# Substitutions in a minibinder against an ArpU family regulator

The target was an ArpU family phage packaging/lysis transcriptional regulator from Enterococcus.

Target sequence: MIELLNEIDKKASRKNAKKVLNKYRVLEKIAGRKITLQGVEISDMPKGQASHDTLENQIIKRIDAENECLNILEAIDQLADRERKTLKLAFISSNPCTTLQMAYELQYSERSIERIKSNALIQFAYAYKNGELLVWR

Starting binder sequence: DQLDQLFKMIDRFLDEVDDLAARRRRAAGEAAPDDDDDDDIDAAVAALADDPEYIEITQRYEEQLDQNL

Predicted complex (target, then binder):
């Protein structure tokens, strides 16, 4: 059904988008962690210190974290150029950029960065998992 | 199921961090941020990097991840 009469709750949808984007750095850290069993390297692992299920669960967590990082990046890649760059600086780069830093890096005013980021969060909410983050009025 | 559980753990961690940032702002006498101004919360969270309670929350969360619940 065409939703011309339905409005999204932009504030709630941006909040949902930001929650997912804030997970990126945590997920990236999980995906990059080394596989250890209680601080012992696999080649020196004592018998009975780890179960097959424990090792398998660690591997599954890393794969799940990596897949969600990819889902986030795929959604960001669908955005328009300046919105994409803004979200990458704010949530993806190694060091998060402040609004002032983004304004300098991207050559916009701080007010413009705030507006671009606000629009970018909405675009992300539409793009991520086919609009799963959108809240409807 | 494993994916849902992981996301719930991350959500709880991020909620704890947001709650800590809000408590620190209240203690400093700052007003709660407007719902349209999320940058104030982001700045408050960034200021927590050396906060002992933040370090404790982060360490507990990482330990829980390692222990497979």
């Amino acid at each position: 059904m065409i939703e011309l009469l339905n409005e999204i709750d932009k504030k709630a949808s941006r909040k949902n988008a930001k929650k997912v984007l804030n997970k990126y750095r945590v997920l990236e850290k999980i995906a990059g962690r080394k596989i250890t069993l209680q601080g012992v390297e696999i080649s020196d692992m004592p018998k009975g210190q780890a179960s097959h299920d424990t090792l398998e669960n660690q591997i599954i967590k890393r794969i799940d974290a990596e897949n969600e990082c990819l889902n986030i990046l795929e959604a960001i890649d669908q955005l328009a150029d300046r919105e994409r760059k803004t979200l990458k600086l704010a949530f993806i780069s190694s060091n998060p950029c402040t609004t002032l830093q983004m304004a300098y890096e991207l050559q916009y005013s701080e007010r413009s960065i705030e507006r671009i980021k606000s629009n970018a969060l909405i675009q992300f909410a539409y793009a991520y998992k086919n609009g799963e983050l959108l809240v409807w009025r | 199921d494993q994916l849902d559980q992981l996301f719930k753990m991350i959500d709880r961690f991020l909620d704890e961090v947001d709650d800590l940032a809000a408590r620190r702002r209240r203690a400093a006498g700052e007003a709660a941020p407007d719902d349209d101004d999320d940058d104030d919360i982001d700045a408050a969270v960034a200021a927590l990097a050396d906060d002992p309670e933040y370090i404790e929350i982060t360490q507990r969360y990482e330990e829980q991840l390692d222990q497979n619940l």

All structures and outcomes were computed rather than measured, with effects on binding judged from the interfaces of predicted complexes.

## Round 1

The binder received valine in place of Leu6, asparagine in place of Phe7, leucine in place of Asp15 and alanine in place of Asp35. Against the target, this form was predicted to perform worse than the starting design, which remained the reference (the best design so far). Position 35 lay in a loop and the others in helix 1. Neither design docked reliably, so no contact or individual substitution could be blamed.

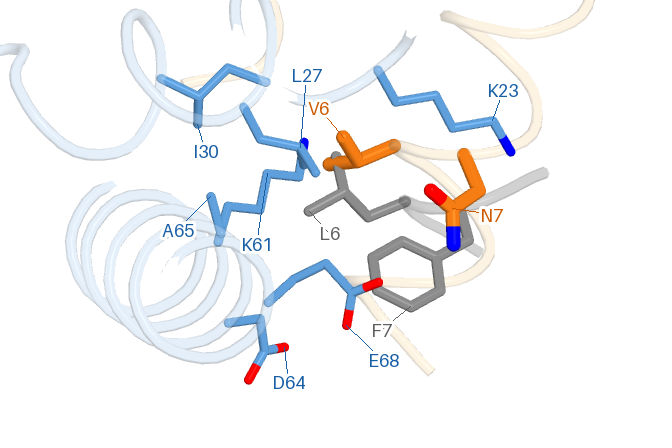
Valine in place of binder Leu6 and asparagine in place of Phe7, with old side chains gray, new ones orange and target residues, including Lys23, Leu27 and Ile30, blue. Each close-up shows one of several predicted models, with close polar atoms joined by dashes; the text follows the consensus of the predictions, so the two can differ.

## Round 2

The variant with aspartate in place of binder Leu65 seemed, in the prediction, to bind about as strongly as the reference. Trading a hydrophobic side chain in helix 3 for a short acid left the binder's placement uncertain, and the substitution was dropped.

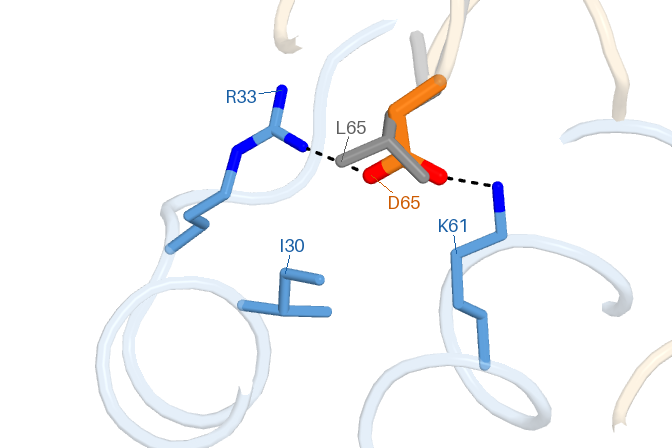
Aspartate in place of binder Leu65, with target Ile30, Arg33 and Lys61.

## Round 3

Following the introduction of glutamate in place of binder Leu65, the complex showed essentially unchanged predicted binding. Glutamate carried the same charge one methylene farther out than aspartate, but it too gave no dependable pose. Leucine stayed.

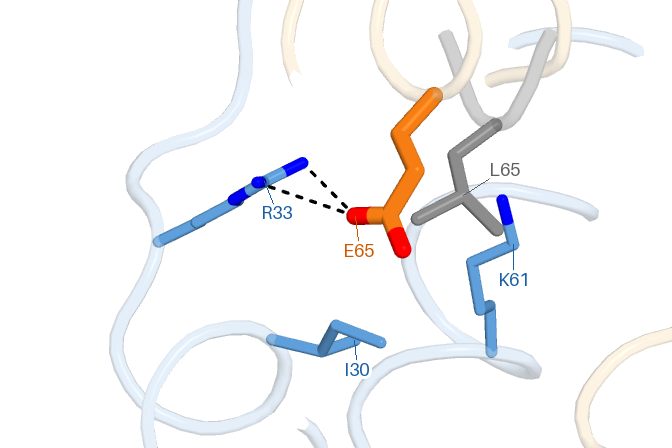
Glutamate in place of binder Leu65, with target Ile30, Arg33 and Lys61.

## Round 4

With glutamine in place of binder Asp15, the complex was expected to form about as readily as before. Removing this negative charge from helix 1 did not resolve how the binder sat, and the reference stood.

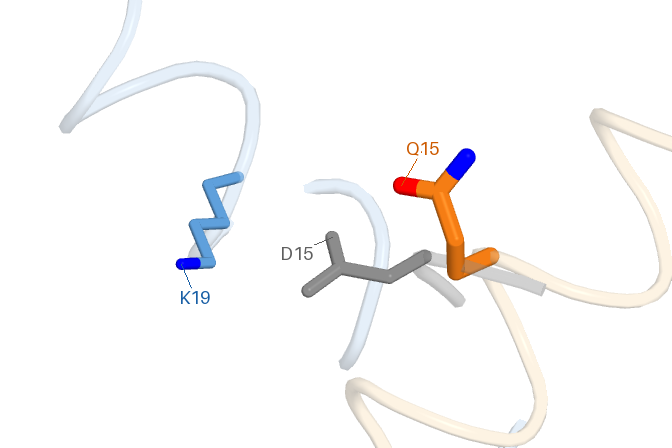
Glutamine in place of binder Asp15, with target Lys19.

## Round 5

With aspartate in place of its Glu62, the binder ranked alongside the reference in predicted binding. The substitution shortened a helix 3 side chain while preserving its charge. Docking remained ambiguous, and glutamate was retained.

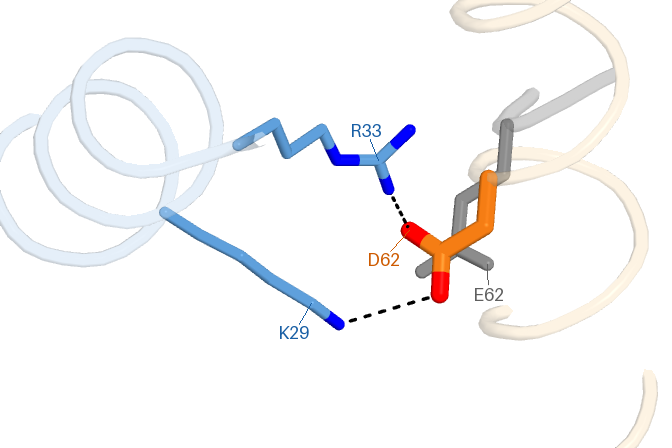
Aspartate in place of binder Glu62, with target Lys29 and Arg33.

## Round 6

The form with isoleucine in place of binder Glu62 was computed to perform worse against the target than the reference, and was set aside. A β-branched hydrophobic residue had replaced a helix-friendly acid, but there were no trustworthy contacts to explain the decline.

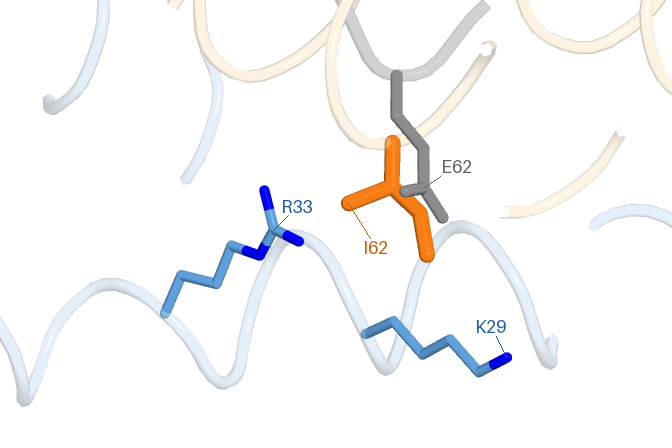
Isoleucine in place of binder Glu62, with target Lys29 and Arg33.

## Round 7

Tyrosine in place of binder Leu3 gave a variant that appeared, as modelled, to bind about as strongly as the reference. An aromatic ring near the start of helix 1 did not settle the binder on the target, and it was not kept.

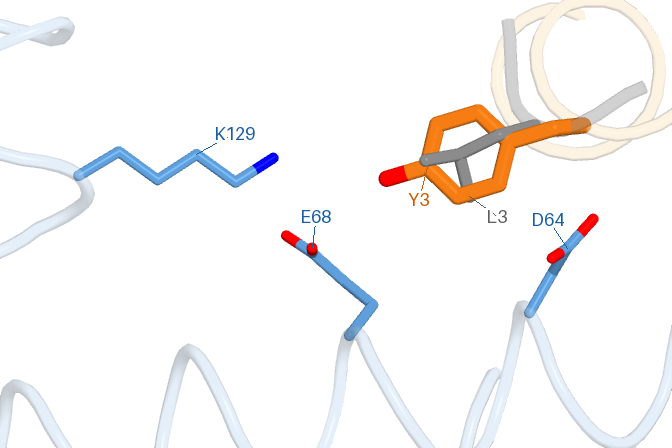
Tyrosine in place of binder Leu3, with target Asp64, Glu68 and Lys129.

## Round 8

After arginine was put in place of binder Leu6, the complex showed impaired predicted binding. A long cationic side chain may have been a poor replacement for a hydrophobic one in helix 1, although neither pose was secure enough to show why. Leucine remained.

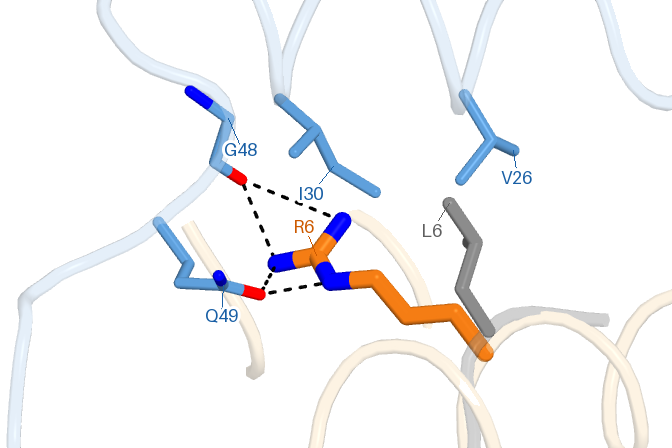
Arginine in place of binder Leu6, with the old binder laid onto the new pose and target Val26, Ile30, Gly48 and Gln49 drawn.

## Round 9

Upon introduction of leucine in place of binder Asp66, the complex was predicted to form about as readily as that of the reference. The extra hydrophobic surface on helix 3 produced no well-defined binding mode and was not carried forward.

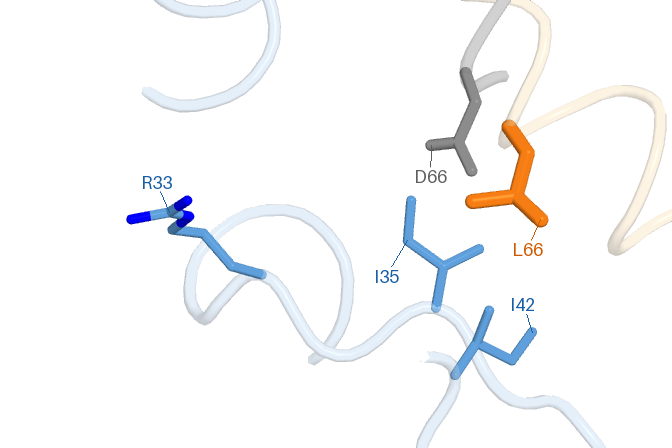
Leucine in place of binder Asp66, with target Arg33, Ile35 and Ile42.

## Round 10

With tyrosine in place of its Leu14, the binder ranked far above the reference in predicted binding and became the new reference. It now docked in a credible orientation, with Tyr14 of helix 1 resting against target Asn22.

Tyrosine offered a broad, flat ring with a polar edge, which plausibly suited an amide neighbour better than leucine did. The substitution came alone and so earned the credit, though the gain may have reflected the settling of the whole interface as much as this one contact.

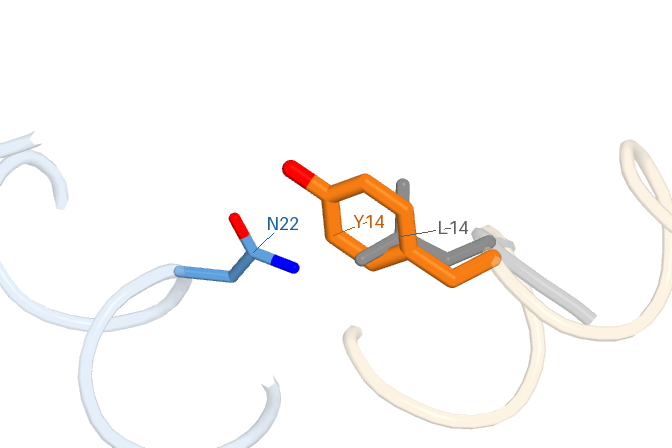
Tyrosine in place of binder Leu14 beside target Asn22, with the old binder laid onto the new pose.

## Round 11

The form with aspartate in place of binder Phe7 was predicted to perform far worse than the reference. From helix 1, the phenyl ring had lain against target Lys23 and Leu27; with aspartate, the binder no longer had a reliable pose. A short carboxylate presumably could not cover the nonpolar surface of a leucine and a lysine's aliphatic stem. Phenylalanine stayed.

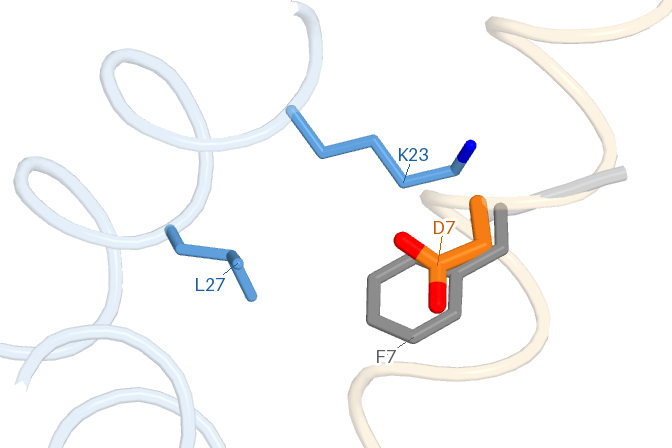
Aspartate in place of binder Phe7, with the variant laid onto the earlier design's pose beside target Lys23 and Leu27.

## Round 12

The binder took histidine in place of Asp36, leucine in place of Asp39, lysine in place of Tyr61 and glutamate in place of Leu69. In the prediction, this variant seemed to bind less strongly than the reference, and it was discarded.

In the binder's loop, His36 still leaned on target Lys11, but a hydrogen bond replaced the salt bridge to target Arg14. In helix 2, Leu39 gave up an unfavourable approach to target Glu114 and met target Thr99, Glu110 and Arg111. Nearby, binder Asp38 also escaped Glu114, and binder Asp37 paired with Arg111. Binder position 61 lost a glancing contact with target Val26, while the terminal residue 69 left target Lys29 and Ile30 and exchanged a backbone hydrogen bond to target Arg33 for a salt bridge.

The losses at positions 36 and 69 may have outweighed the electrostatic gains, but the effects could not be separated.

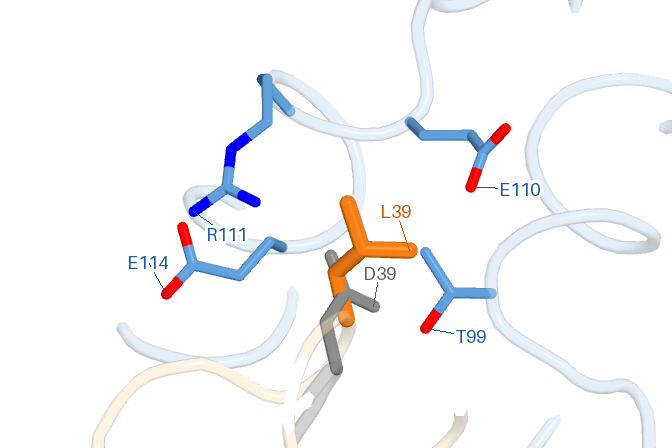
Leucine in place of binder Asp39, with target Thr99, Glu110, Arg111 and Glu114.

## Round 13

Following the introduction of valine in place of binder Leu65, the complex showed improved predicted binding, and this design became the reference. Both side chains reached from helix 3 to target Val26, so the contacts did not explain the gain; the smaller residue perhaps fitted more comfortably. The acids tried here earlier had made little difference, but in a binder that had no settled pose.

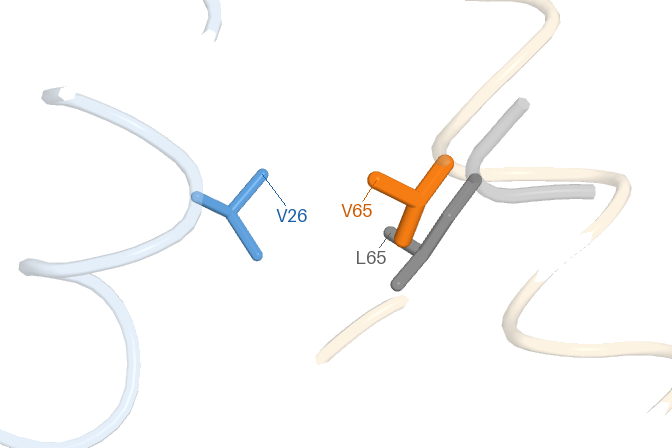
Valine in place of binder Leu65, with target Val26.

## Round 14

With leucine in place of binder Asp38, the complex was expected to form about as readily as before. The helix 2 aspartate had made salt bridges to target Lys18 and Lys117 while sitting close to the like charge of target Glu114. Leucine instead nestled against both lysines and target Leu121, and binder Asp39 took up a bridge to Lys117. New packing and reduced repulsion apparently balanced the lost ion pairs, and the reference was unchanged.

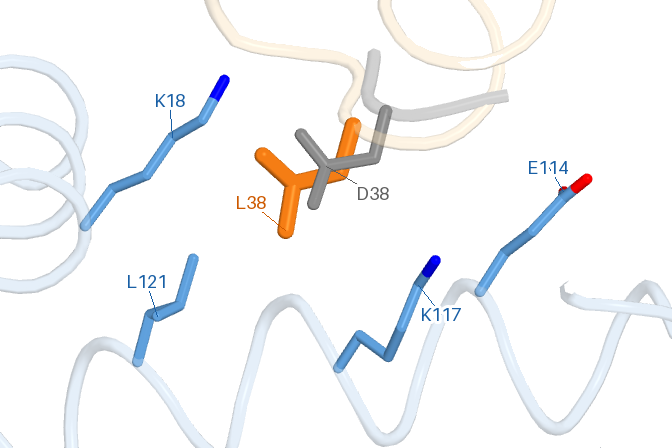
Leucine in place of binder Asp38, with target Lys18, Glu114, Lys117 and Leu121.

## Round 15

This round put tyrosine in place of binder Gln2, tyrosine in place of Phe7, aspartate in place of Gln67 and aspartate in place of Leu69. With these, the binder ranked far below the reference in predicted binding, and none was kept.

The binder shifted on the target. Its Tyr2 retained target Lys61 but lost Ile60, its Tyr7 still covered target Lys23 and Leu27, and its position 67 lost a faint touch on target Ala50. Binder Asp69 abandoned target Lys29 and Ile30 for a salt bridge to Arg33 and a backbone hydrogen bond to Lys61. Elsewhere, binder Asp42 gained a bridge to target Lys18, while binder Leu3 and Asp35 parted from target Lys61 and Lys11, respectively.

As in round 12, an acidic last residue accompanied a decline, which suggested that its hydrophobic packing mattered, although neither round isolated it.

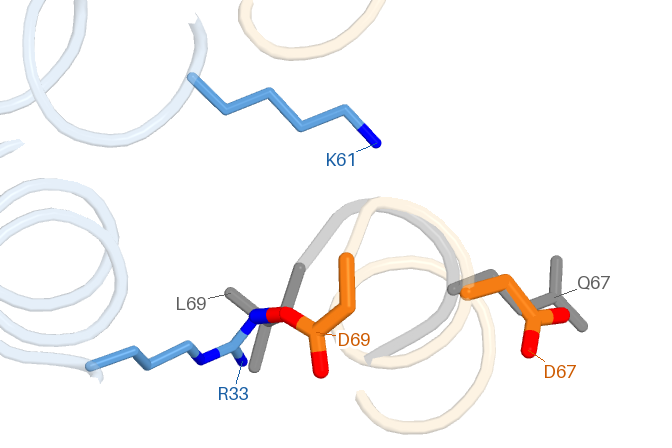
Aspartates in place of binder Leu69 and Gln67, with the old binder laid onto the new pose and target Arg33 and Lys61 drawn.

## Round 16

The binder received leucine in place of Phe7, glutamate in place of Asp35, leucine in place of Asp38 and asparagine in place of Asp39. Against the target, this form was predicted to perform better than the reference, and all four substitutions were carried forward.

Binder Leu7 preserved the packing against target Lys23 and Leu27, and binder Glu35 traded a salt bridge with target Lys11 for a backbone hydrogen bond to Lys15. Binder Leu38 gave up the aspartate's bridges and lay along target Arg14, Lys15 and Lys18. Binder Asn39 left target Thr99 and hydrogen-bonded to target Ser118 and the backbone of Glu114. Binder Asp42 paired with target Lys18, binder Leu3 moved from target Lys61 to Leu27, and binder Gln2 let go of target Ile60 and Lys61.

Removing both acids from beside target Glu114 was a plausible source of the gain. Leu38 alone had made little difference, however, so the credit belonged to the set.

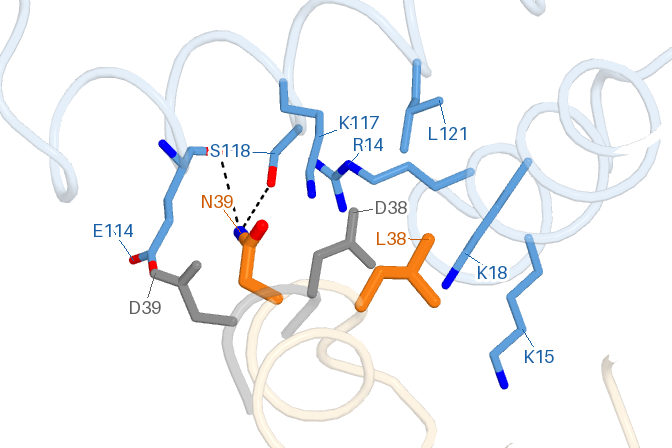
Leucine in place of binder Asp38 and asparagine in place of Asp39, with target residues including Arg14, Lys15, Lys18, Glu114 and Ser118.

## Round 17

The variant with aspartate in place of binder Leu7 appeared, as modelled, to bind far less strongly than the reference, and was dropped. Asp7 formed a salt bridge with target Lys23 but lost target Leu27. Farther along, binder Glu35 switched from target Lys15 to Lys11, binder Leu38 lost target Arg14 and Lys15, and binder Asp37 approached the like charge of target Glu114. Together with round 11, this implied that an ion pair could not replace hydrophobic cover at position 7.

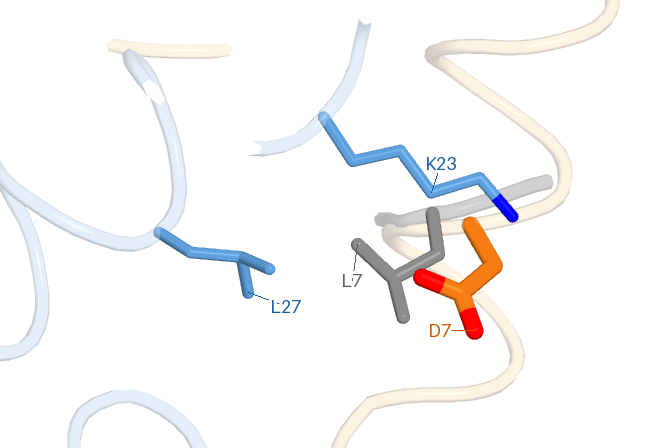
Aspartate in place of binder Leu7, with target Lys23 and Leu27.

## Round 18

After phenylalanine was put in place of binder Leu6, the complex showed greatly impaired predicted binding, so leucine stayed. Both residues touched target Val26 and Ile30, and the differences lay farther away. Binder Glu35 lost its hydrogen bond to target Lys15, binder Leu38 slid from target Arg14 and Lys15 to Lys117, and binder Asp37 neared target Glu114, although binder Asp36 gained a bridge to Arg14. The bulkier ring may have fitted poorly and disturbed the rest of the interface.

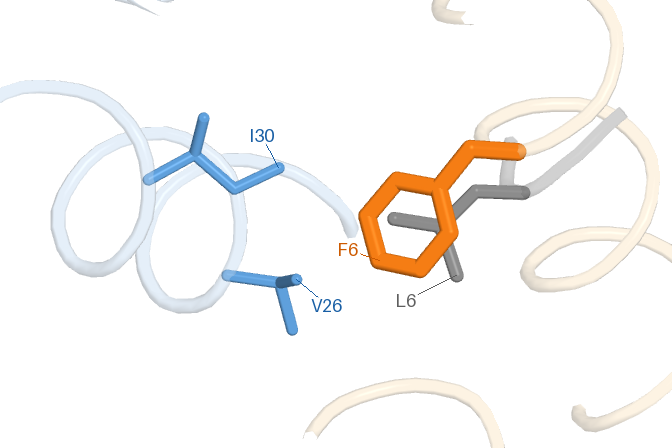
Phenylalanine in place of binder Leu6, with target Val26 and Ile30.

## The resulting design and what the target favoured

The best design came from round 16 and carried Leu7, Tyr14, Glu35, Leu38, Asn39 and Val65. Its interface was confidently modelled, and its predicted binding was far better than that of the start.

Final binder sequence: DQLDQLLKMIDRFYDEVDDLAARRRRAAGEAAPDEDDLNDIDAAVAALADDPEYIEITQRYEEQVDQNL

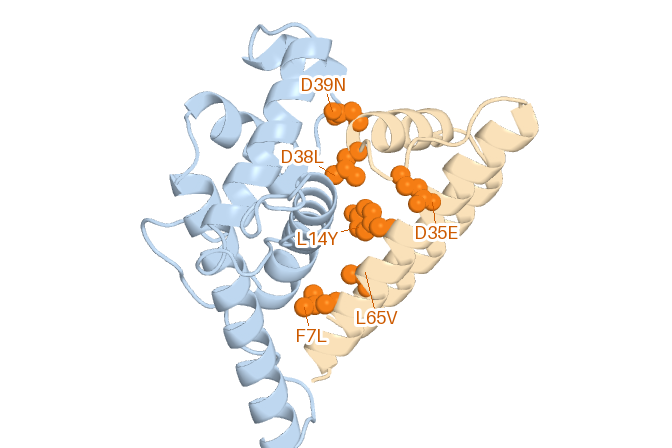
The whole final complex, with the target pale blue, the binder pale orange and side chains that differ from the start as orange spheres.

The predictions favoured a hydrophobic face, made of binder Leu3, Leu6, Leu7, Ile10, Val65 and Leu69, over target Lys23, Val26, Leu27, Lys29 and Ile30. The clearest single preferences were tyrosine at binder position 14, against target Asn22, and valine over leucine at 65. Position 6 did best with leucine, while 7 accommodated leucine or phenylalanine.

Around that face, the favoured design paired acids with lysines: binder Asp11 with target Lys23, binder Asp36 with target Lys11 and Lys15, and binder Asp42 with target Lys18 and Lys117. It used neutral residues where acids had crowded target Glu114, namely an aliphatic side chain at binder position 38 and a hydrogen-bonding amide at 39, though their benefit was seen only within a group of substitutions.

The predictions argued against aspartate at binder position 7, phenylalanine or arginine at 6 and, less certainly, isoleucine at 62 or an acid at 69. Although the site was rich in lysines, they did not favour gaining a salt bridge at the expense of packing against target Leu27 or Ile30.